The surface this nanobody covers is a mostly helical face of Csm2, a CRISPR system Cms protein from Thermotoga, where aromatic side chains lie among positively charged lysines and arginines. Every structure and binding change here comes from a computational model, not from measurement.

Target sequence: MEKENISLKKDVKELVREAERLSQELKKLKLNTTQLRKFHGYLTKIWSKYIYRKNEYSDHPEVFRKEILDDIHFMKIFLAYQVGRGQSGVEKLKETLEPLIDEIENGKDFEKFKKFYDAIVAYHKFYLSKENSEEDK

Starting nanobody: EVQLVESGGGVVQPGGSLRLSCAASGSISDRFLRAWYRQAPGKQRELVALIDEDGNTKSADSVKGRFTISRVNAKDTVYLQMNSLRPEDTALYYCYMLEDTPDGFYIYWGQGTLVTVSS

The two are predicted to dock like this:
Amino acid sequence: MEKENISLKKDVKELVREAERLSQELKKLKLNTTQLRKFHGYLTKIWSKYIYRKNEYSDHPEVFRKEILDDIHFMKIFLAYQVGRGQSGVEKLKETLEPLIDEIENGKDFEKFKKFYDAIVAYHKFYLSKENSEEDK
Amino acid sequence: EVQLVESGGGVVQPGGSLRLSCAASGSISDRFLRAWYRQAPGKQRELVALIDEDGNTKSADSVKGRFTISRVNAKDTVYLQMNSLRPEDTALYYCYMLEDTPDGFYIYWGQGTLVTVSS
Repeated sequence: MEKENISLKKDVKELVREAERLSQELKKLKLNTTQLRKFHGYLTKIWSKYIYRKNEYSDHPEVFRKEILDDIHFMKIFLAYQVGRGQSGVEKLKETLEPLIDEIENGKDFEKFKKFYDAIVAYHKFYLSKENSEEDK
Repeated sequence: EVQLVESGGGVVQPGGSLRLSCAASGSISDRFLRAWYRQAPGKQRELVALIDEDGNTKSADSVKGRFTISRVNAKDTVYLQMNSLRPEDTALYYCYMLEDTPDGFYIYWGQGTLVTVSS
């Protein structure tokens, strides 16, 4: 069965493969590397807060929602803002990330989302390096 | 460092109007987004309206046609004009700013101003 949508319900191995595919597509769409890193920086700040108090968030879902989950959902505003500014490739990133953000209900889901985004960043850097090397051929 | 201060909340009858203001202090980049969020008791915080540095706006469907976000041509003050208010608009209203800077995105929140719509 062909996959139509990425989901946090997939195992991490499959999410990483999806991240690689997305990164190749984002490269074709000329996504600005600085934009990807800025989204990643924001997410990393939330991640640091989450990890620092992970056990408390696991024990208290309402605290997780108020202090972590709401902040994750604000990425939707960043994505919409950059789409409105006409930033290349951000529409595809928005289409992929928003359903995943909506799937996040707890820390385990957030951990999978973070791994997915980290993989996108890593593969994006990799394919930009390969593009530059292949231009020398 | 940016600080946001809301004002203009209060008690109003259904069908009435209020104008919220949000003043920003500090140095603001040329690329930013200002917005209003609200949180009713027992509900999640939700976007109400946003405006970017170029004056482009968007509003939530629940308030479209009734609420208007605006600003003067300075970086410091954003308004939310709320007309035809309904009891379900009762909430704590928060001012929000996103700064898009060369070294990252930064978010700022105000403390909130309470709007109560009741007879």

Residues are numbered sequentially along each chain, not by an antibody scheme. Swaps are always in the binder, and each design is built from and compared with the current lead, initially the starting nanobody.

## Design 1: Leu50, Leu98 and Asp100

Q: Does L50A + L98F + D100L tend to improve or spoil predicted binding?

A: It tends to spoil it, badly. In the lead, Leu50 in CDR2 grazes the target's Ile77, and Leu98 in CDR3 rests against its Phe78 and Tyr81. The binder's Asp100 forms salt bridges with the target's Lys38 and Arg85 and a hydrogen bond with Gln82. Leucine can do neither, a plausible cause, but the swaps come together and the variant has no reliable pose to inspect.

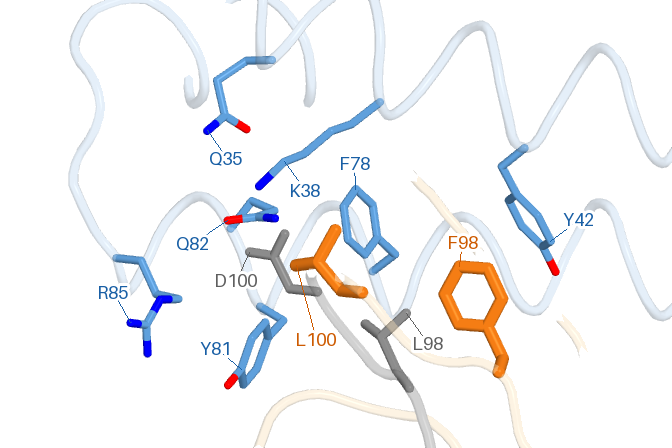
D100L and L98F near the target's Lys38, Phe78, Tyr81 and Arg85, with old side chains gray, new ones orange and target residues blue. Only one of the repeated predictions is pictured each time, with dashes for its possible hydrogen bonds; the text follows the consensus of the predictions, so the two can differ.

## Design 2: Leu98 and Gly104

Q: Does L98F + G104E leave predicted affinity intact?

A: Better than intact: predicted affinity increases. Phe98 meets the target's Phe78 and Tyr81 as leucine did, now with a ring that may fit them more fully. Further along CDR3, Gly104 only brushed the target's Lys38, whereas Glu104 forms a salt bridge with its Lys45. Either swap could be responsible, and both enter the current lead.

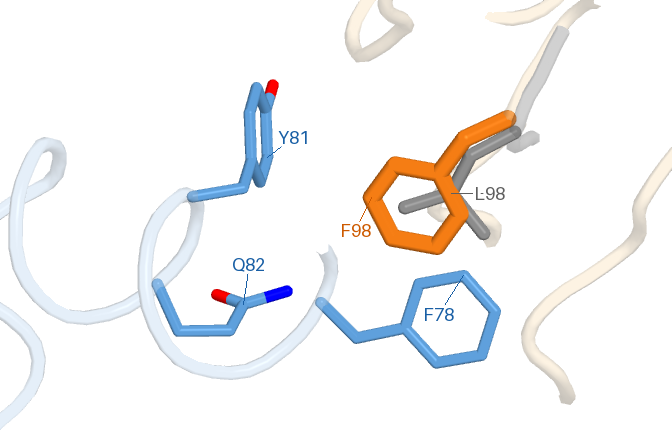
L98F beside the target's Phe78, Tyr81 and Gln82.

## Design 3: Valine at 98

Q: True or false: F98V would outperform the current lead in predicted binding.

A: False, it would fall far short. The binder's Phe98 lies against the target's Phe78 and Tyr81, and with valine no convincing complex emerges. Valine is hydrophobic too, but shorter than phenylalanine or leucine, so it probably cannot reach those rings.

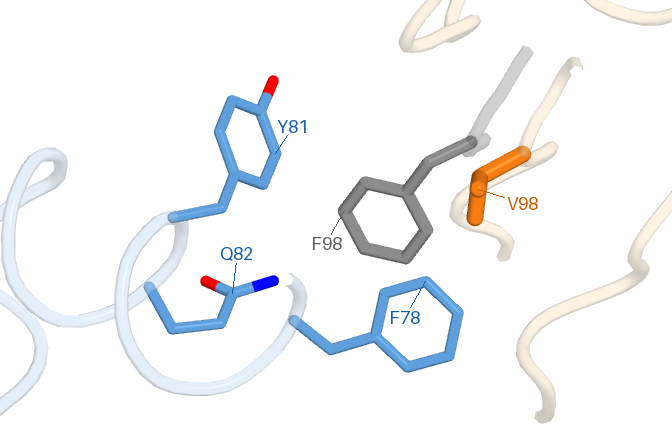
F98V beside the target's Phe78, Tyr81 and Gln82.

## Design 4: Arginine at 98

Q: Say whether F98R raises predicted binding.

A: It doesn't; it lowers it sharply, leaving no trustworthy pose. Arginine has the length to reach the target's Phe78 and Tyr81, but would bring a positive charge into an aromatic patch on an already positive face. The position seems to need both bulk and nonpolar character, so Phe98 stays.

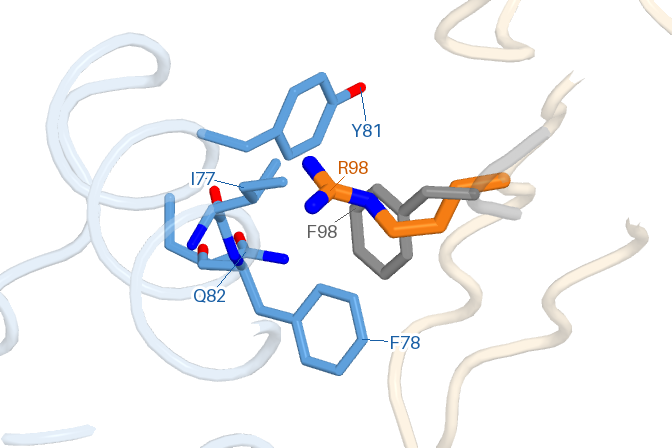
F98R laid onto the earlier design's pose, near the target's Ile77, Phe78, Tyr81 and Gln82.

## Design 5: Asp52, Phe98 and Asp100

Q: Does D52T + F98L + D100A sacrifice predicted binding strength?

A: Yes, a great deal, and the model cannot place the variant with confidence. Asp52 in CDR2 has no stable target contact to lose, and Leu98 is simply the starting residue. Suspicion falls on Ala100, which cannot keep aspartate's salt bridge to the target's Lys38 or hydrogen bond to Gln82, though this design cannot prove it.

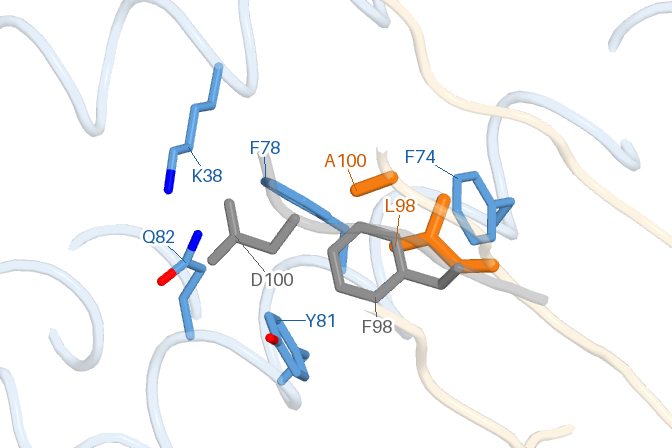
F98L and D100A near the target's Lys38, Phe78, Tyr81 and Gln82.

## Design 6: Thr101

Q: Tell me plainly whether T101E helps or harms predicted binding.

A: It harms it. Thr101 in CDR3 hydrogen-bonds to the target's Lys38 through its backbone, and Glu101 does the same, so the contacts don't explain the drop. Evidently a positive surface does not reward every added negative charge.

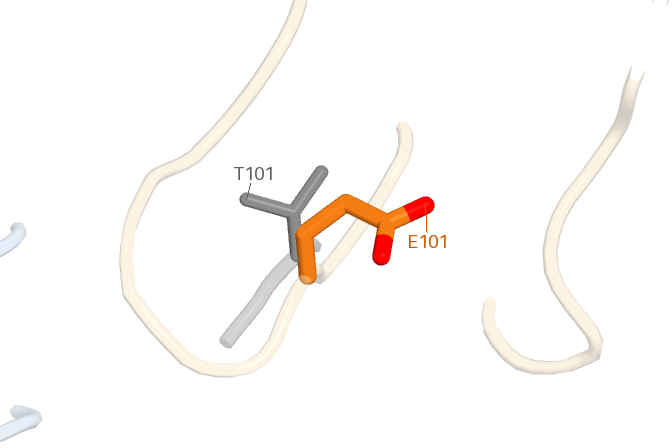
T101E, with no target residue close enough to be drawn.

## Design 7: Pro102 and Ile107

Q: Is P102S + I107M expected to improve or spoil binding?

A: It seems to do neither. In CDR3, Pro102 skims the target's Thr34, Arg37 and Lys38, and serine skims Arg37 and Lys38. Ile107 sits against the target's Tyr42 and Phe78, while methionine sits against Tyr42 and Phe74. This looks like an even trade of hydrophobic contacts, and the current lead stands.

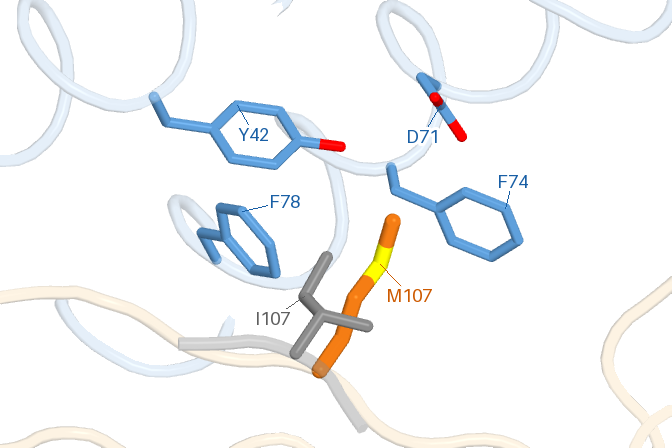
I107M among the target's Tyr42, Asp71, Phe74 and Phe78.

## Design 8: Glu53, Asp54 and Ile107

Q: Does predicted affinity stay intact with E53D + D54Y + I107M?

A: It actually increases. In CDR2, Asp53 preserves what glutamate did: packing and hydrogen bonding with the target's Tyr81, and a salt bridge to Arg85. Asp54 hardly met that arginine, but Tyr54 lies against it and hydrogen-bonds to it. Met107 keeps isoleucine's contacts with the target's Tyr42 and Phe78 and adds Phe74.

Tyrosine is an appealing explanation, since aromatic rings pair well with arginine, but no swap is isolated. All three pass into the current lead.

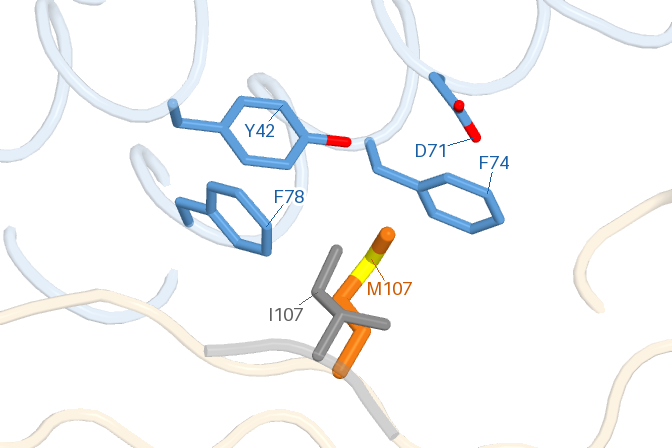
I107M beside the target's Tyr42, Phe74 and Phe78.

## Design 9: Pro102

Q: True or false: P102S would beat the current lead in modelled binding.

A: False, the two would roughly tie. Proline and serine both make only glancing contact with the target's Thr34 and Lys38, and serine also brushes Arg37. Elsewhere, the binder's Asp103 gains a backbone hydrogen bond to the target's Arg37, while its Leu33 loses contact with Ile77. These shifts may cancel, and Pro102 stays.

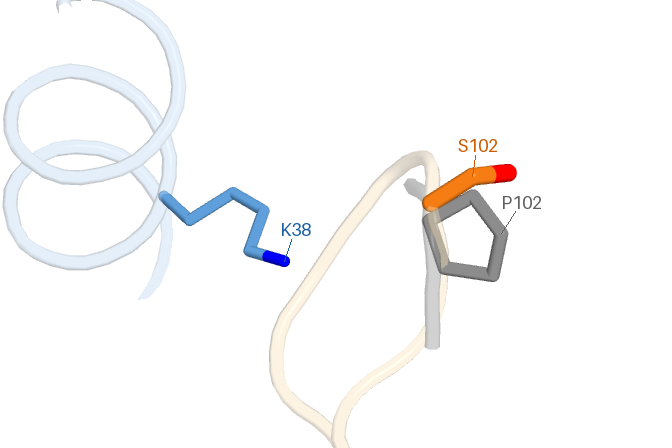
P102S near the target's Lys38.

## Design 10: Phe98, Thr101 and Met107

Q: Say whether F98L + T101L + M107P raises computed binding.

A: It doesn't; it lowers it steeply, and no dependable pose is found. In the lead, Phe98 and Met107 together cover the target's Tyr42, Phe74, Phe78 and Tyr81, while Thr101's backbone bonds to Lys38. Proline has little of methionine's reach and restricts the backbone, so it may distort CDR3, though the other swaps could share the blame.

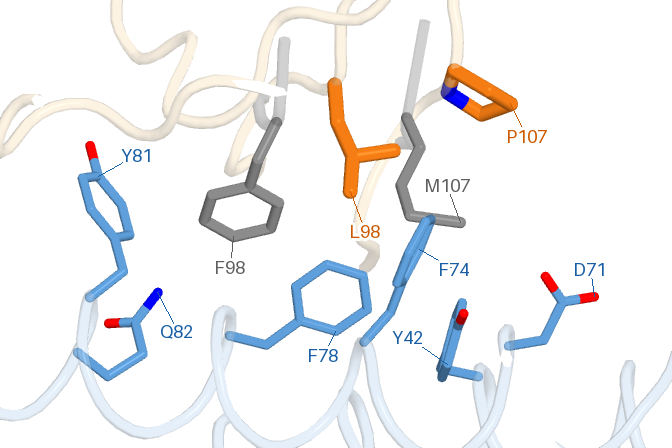
F98L and M107P near the target's Tyr42, Phe74, Phe78 and Tyr81.

## Design 11: Arg31, Tyr54 and Tyr96

Q: Does R31Q + Y54G + Y96P give up predicted binding strength?

A: Yes, heavily, with no credible complex to examine. Arg31 in CDR1 leans on the target's Tyr81 and Arg85, and glutamine would remove its like-charge pairing with the latter. But glycine strips away Tyr54's hold on Arg85, and proline replaces Tyr96, which touches the target's Phe74 from the base of CDR3. Lost packing or a disturbed fold could mask any electrostatic relief.

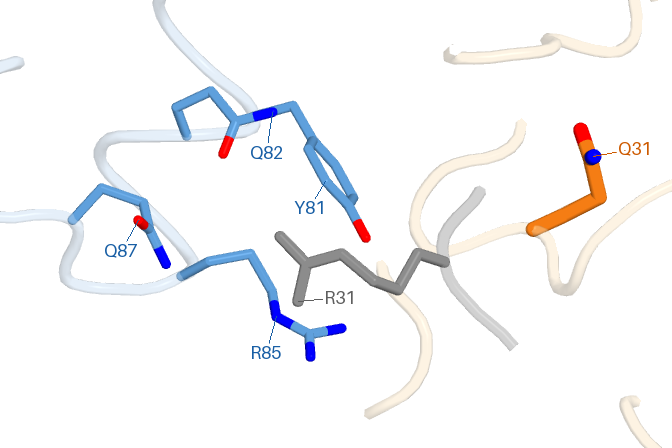
R31Q laid onto the earlier design's pose, near the target's Tyr81, Gln82, Arg85 and Gln87.

## Design 12: Tyr54, Asp100 and Phe105

Q: Plainly, is Y54E + D100L + F105W predicted to help or harm binding?

A: Harm, and severely; the pose becomes uncertain. Glu54 might pair with the target's Arg85, but lacks tyrosine's ring. Leu100 cannot make aspartate's polar links to the target's Lys38 and Gln82. Phe105 in CDR3 nestles against the target's Lys38, Phe39 and Phe78, where tryptophan may be too large. These possible causes cannot be separated.

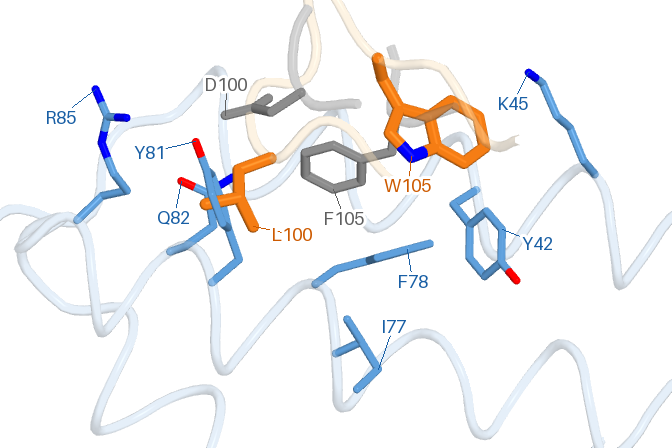
F105W and D100L laid onto the earlier design's pose, near the target's Tyr42, Phe78, Tyr81 and Gln82.

## Design 13: Asp52

Q: Would you tell me whether D52T tends to improve or spoil predicted binding?

A: It tends to improve it, by a wide margin. Asp52 made no lasting contact, whereas Thr52 packs against the target's Tyr81. The binder's nearby Tyr54 gives up its hydrogen bond to Arg85, but now bonds to the backbone of the target's Tyr81 and lies against Tyr81 and Gly84.

Replacing an idle charge with a small, partly nonpolar side chain probably lets CDR2 settle more snugly. The same swap was part of design 5, a reminder that a losing combination can hide a useful change. Thr52 joins the current lead.

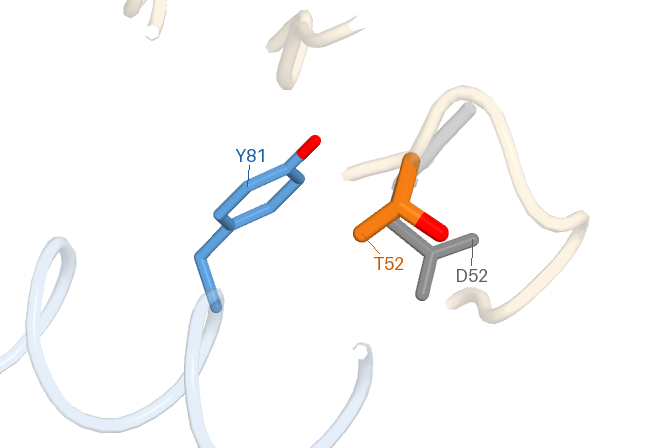
D52T beside the target's Tyr81.

## Design 14: Arg31, Asp100 and Asp103

Q: Does R31K + D100G + D103P leave modelled affinity intact?

A: No, modelled affinity plunges, and no firm pose remains. The binder's Arg31 now hydrogen-bonds to the target's Gln82, which lysine may not reproduce. Gly100 has no side chain to engage the target's Lys38, Tyr81 or Gln82. Proline could also bend CDR3 where Asp103's backbone bonds to the target's Arg37. Any of these might contribute.

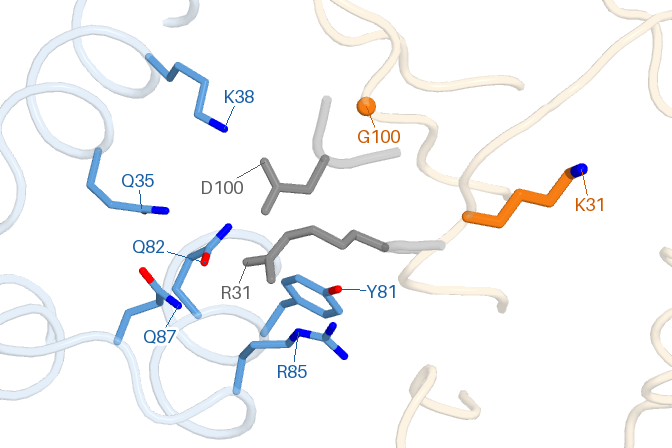
D100G and R31K laid onto the earlier design's pose, near the target's Lys38, Tyr81, Gln82 and Arg85.

## Design 15: Asp53, Asp100 and Asp103

Q: True or false: D53E + D100S + D103N is predicted to outperform the current lead.

A: False, it is predicted to do far worse, with no secure placement on the target. Glu53 engaged the target's Tyr81 and Arg85 in earlier leads, and Asn103 could in principle keep the backbone bond to Arg37. That points tentatively to Ser100, which is polar but cannot form a salt bridge with the target's Lys38.

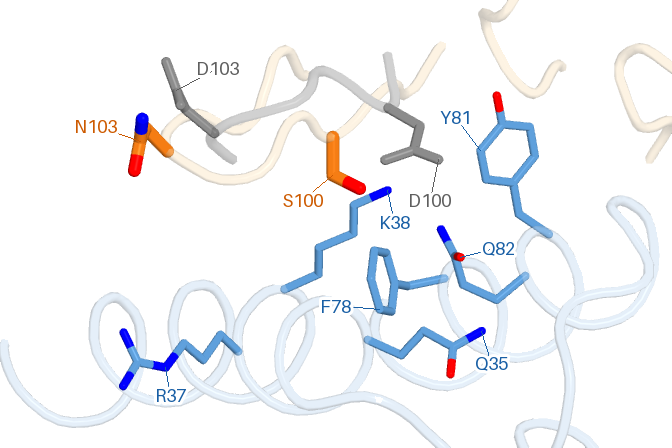
D100S and D103N near the target's Arg37, Lys38, Tyr81 and Gln82.

## What this target wants

The best design overall is design 13, carrying D52T + E53D + D54Y + L98F + G104E + I107M. Its modelled interface is confident, and it is predicted to bind far better than the start.

Final nanobody: EVQLVESGGGVVQPGGSLRLSCAASGSISDRFLRAWYRQAPGKQRELVALITDYGNTKSADSVKGRFTISRVNAKDTVYLQMNSLRPEDTALYYCYMFEDTPDEFYMYWGQGTLVTVSS

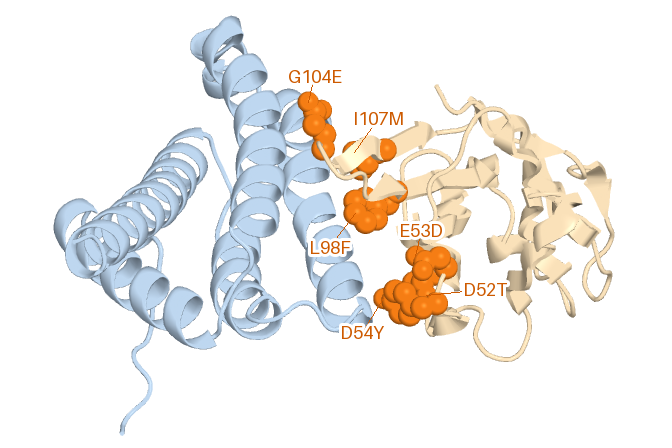
The final complex, with the target pale blue, the binder pale orange and side chains that differ from the start as orange spheres.

The predictions favor covering the target's aromatic patch of Tyr42, Phe74, Phe78 and Tyr81 with sizeable hydrophobic side chains: the binder's Phe98, Phe105 and methionine or isoleucine at 107, supported by Leu33, Tyr37, Tyr96 and Trp109. In CDR2 they favor threonine over aspartate at 52, the clearest single gain, with Tyr54 lying along the target's Tyr81, Gly84 and Arg85.

They also favor acidic residues with a definite partner: the binder's Asp53 with the target's Arg85, Asp100 with Lys38, and Glu104 with Lys45. Every design that replaces Asp100 fares far worse, although none changes it alone. Position 102 accepts proline or serine.

The predictions argue against valine or arginine at 98 and glutamate at 101. With less certainty, since these only appear in combinations, they also discourage new prolines at 96, 103 and 107.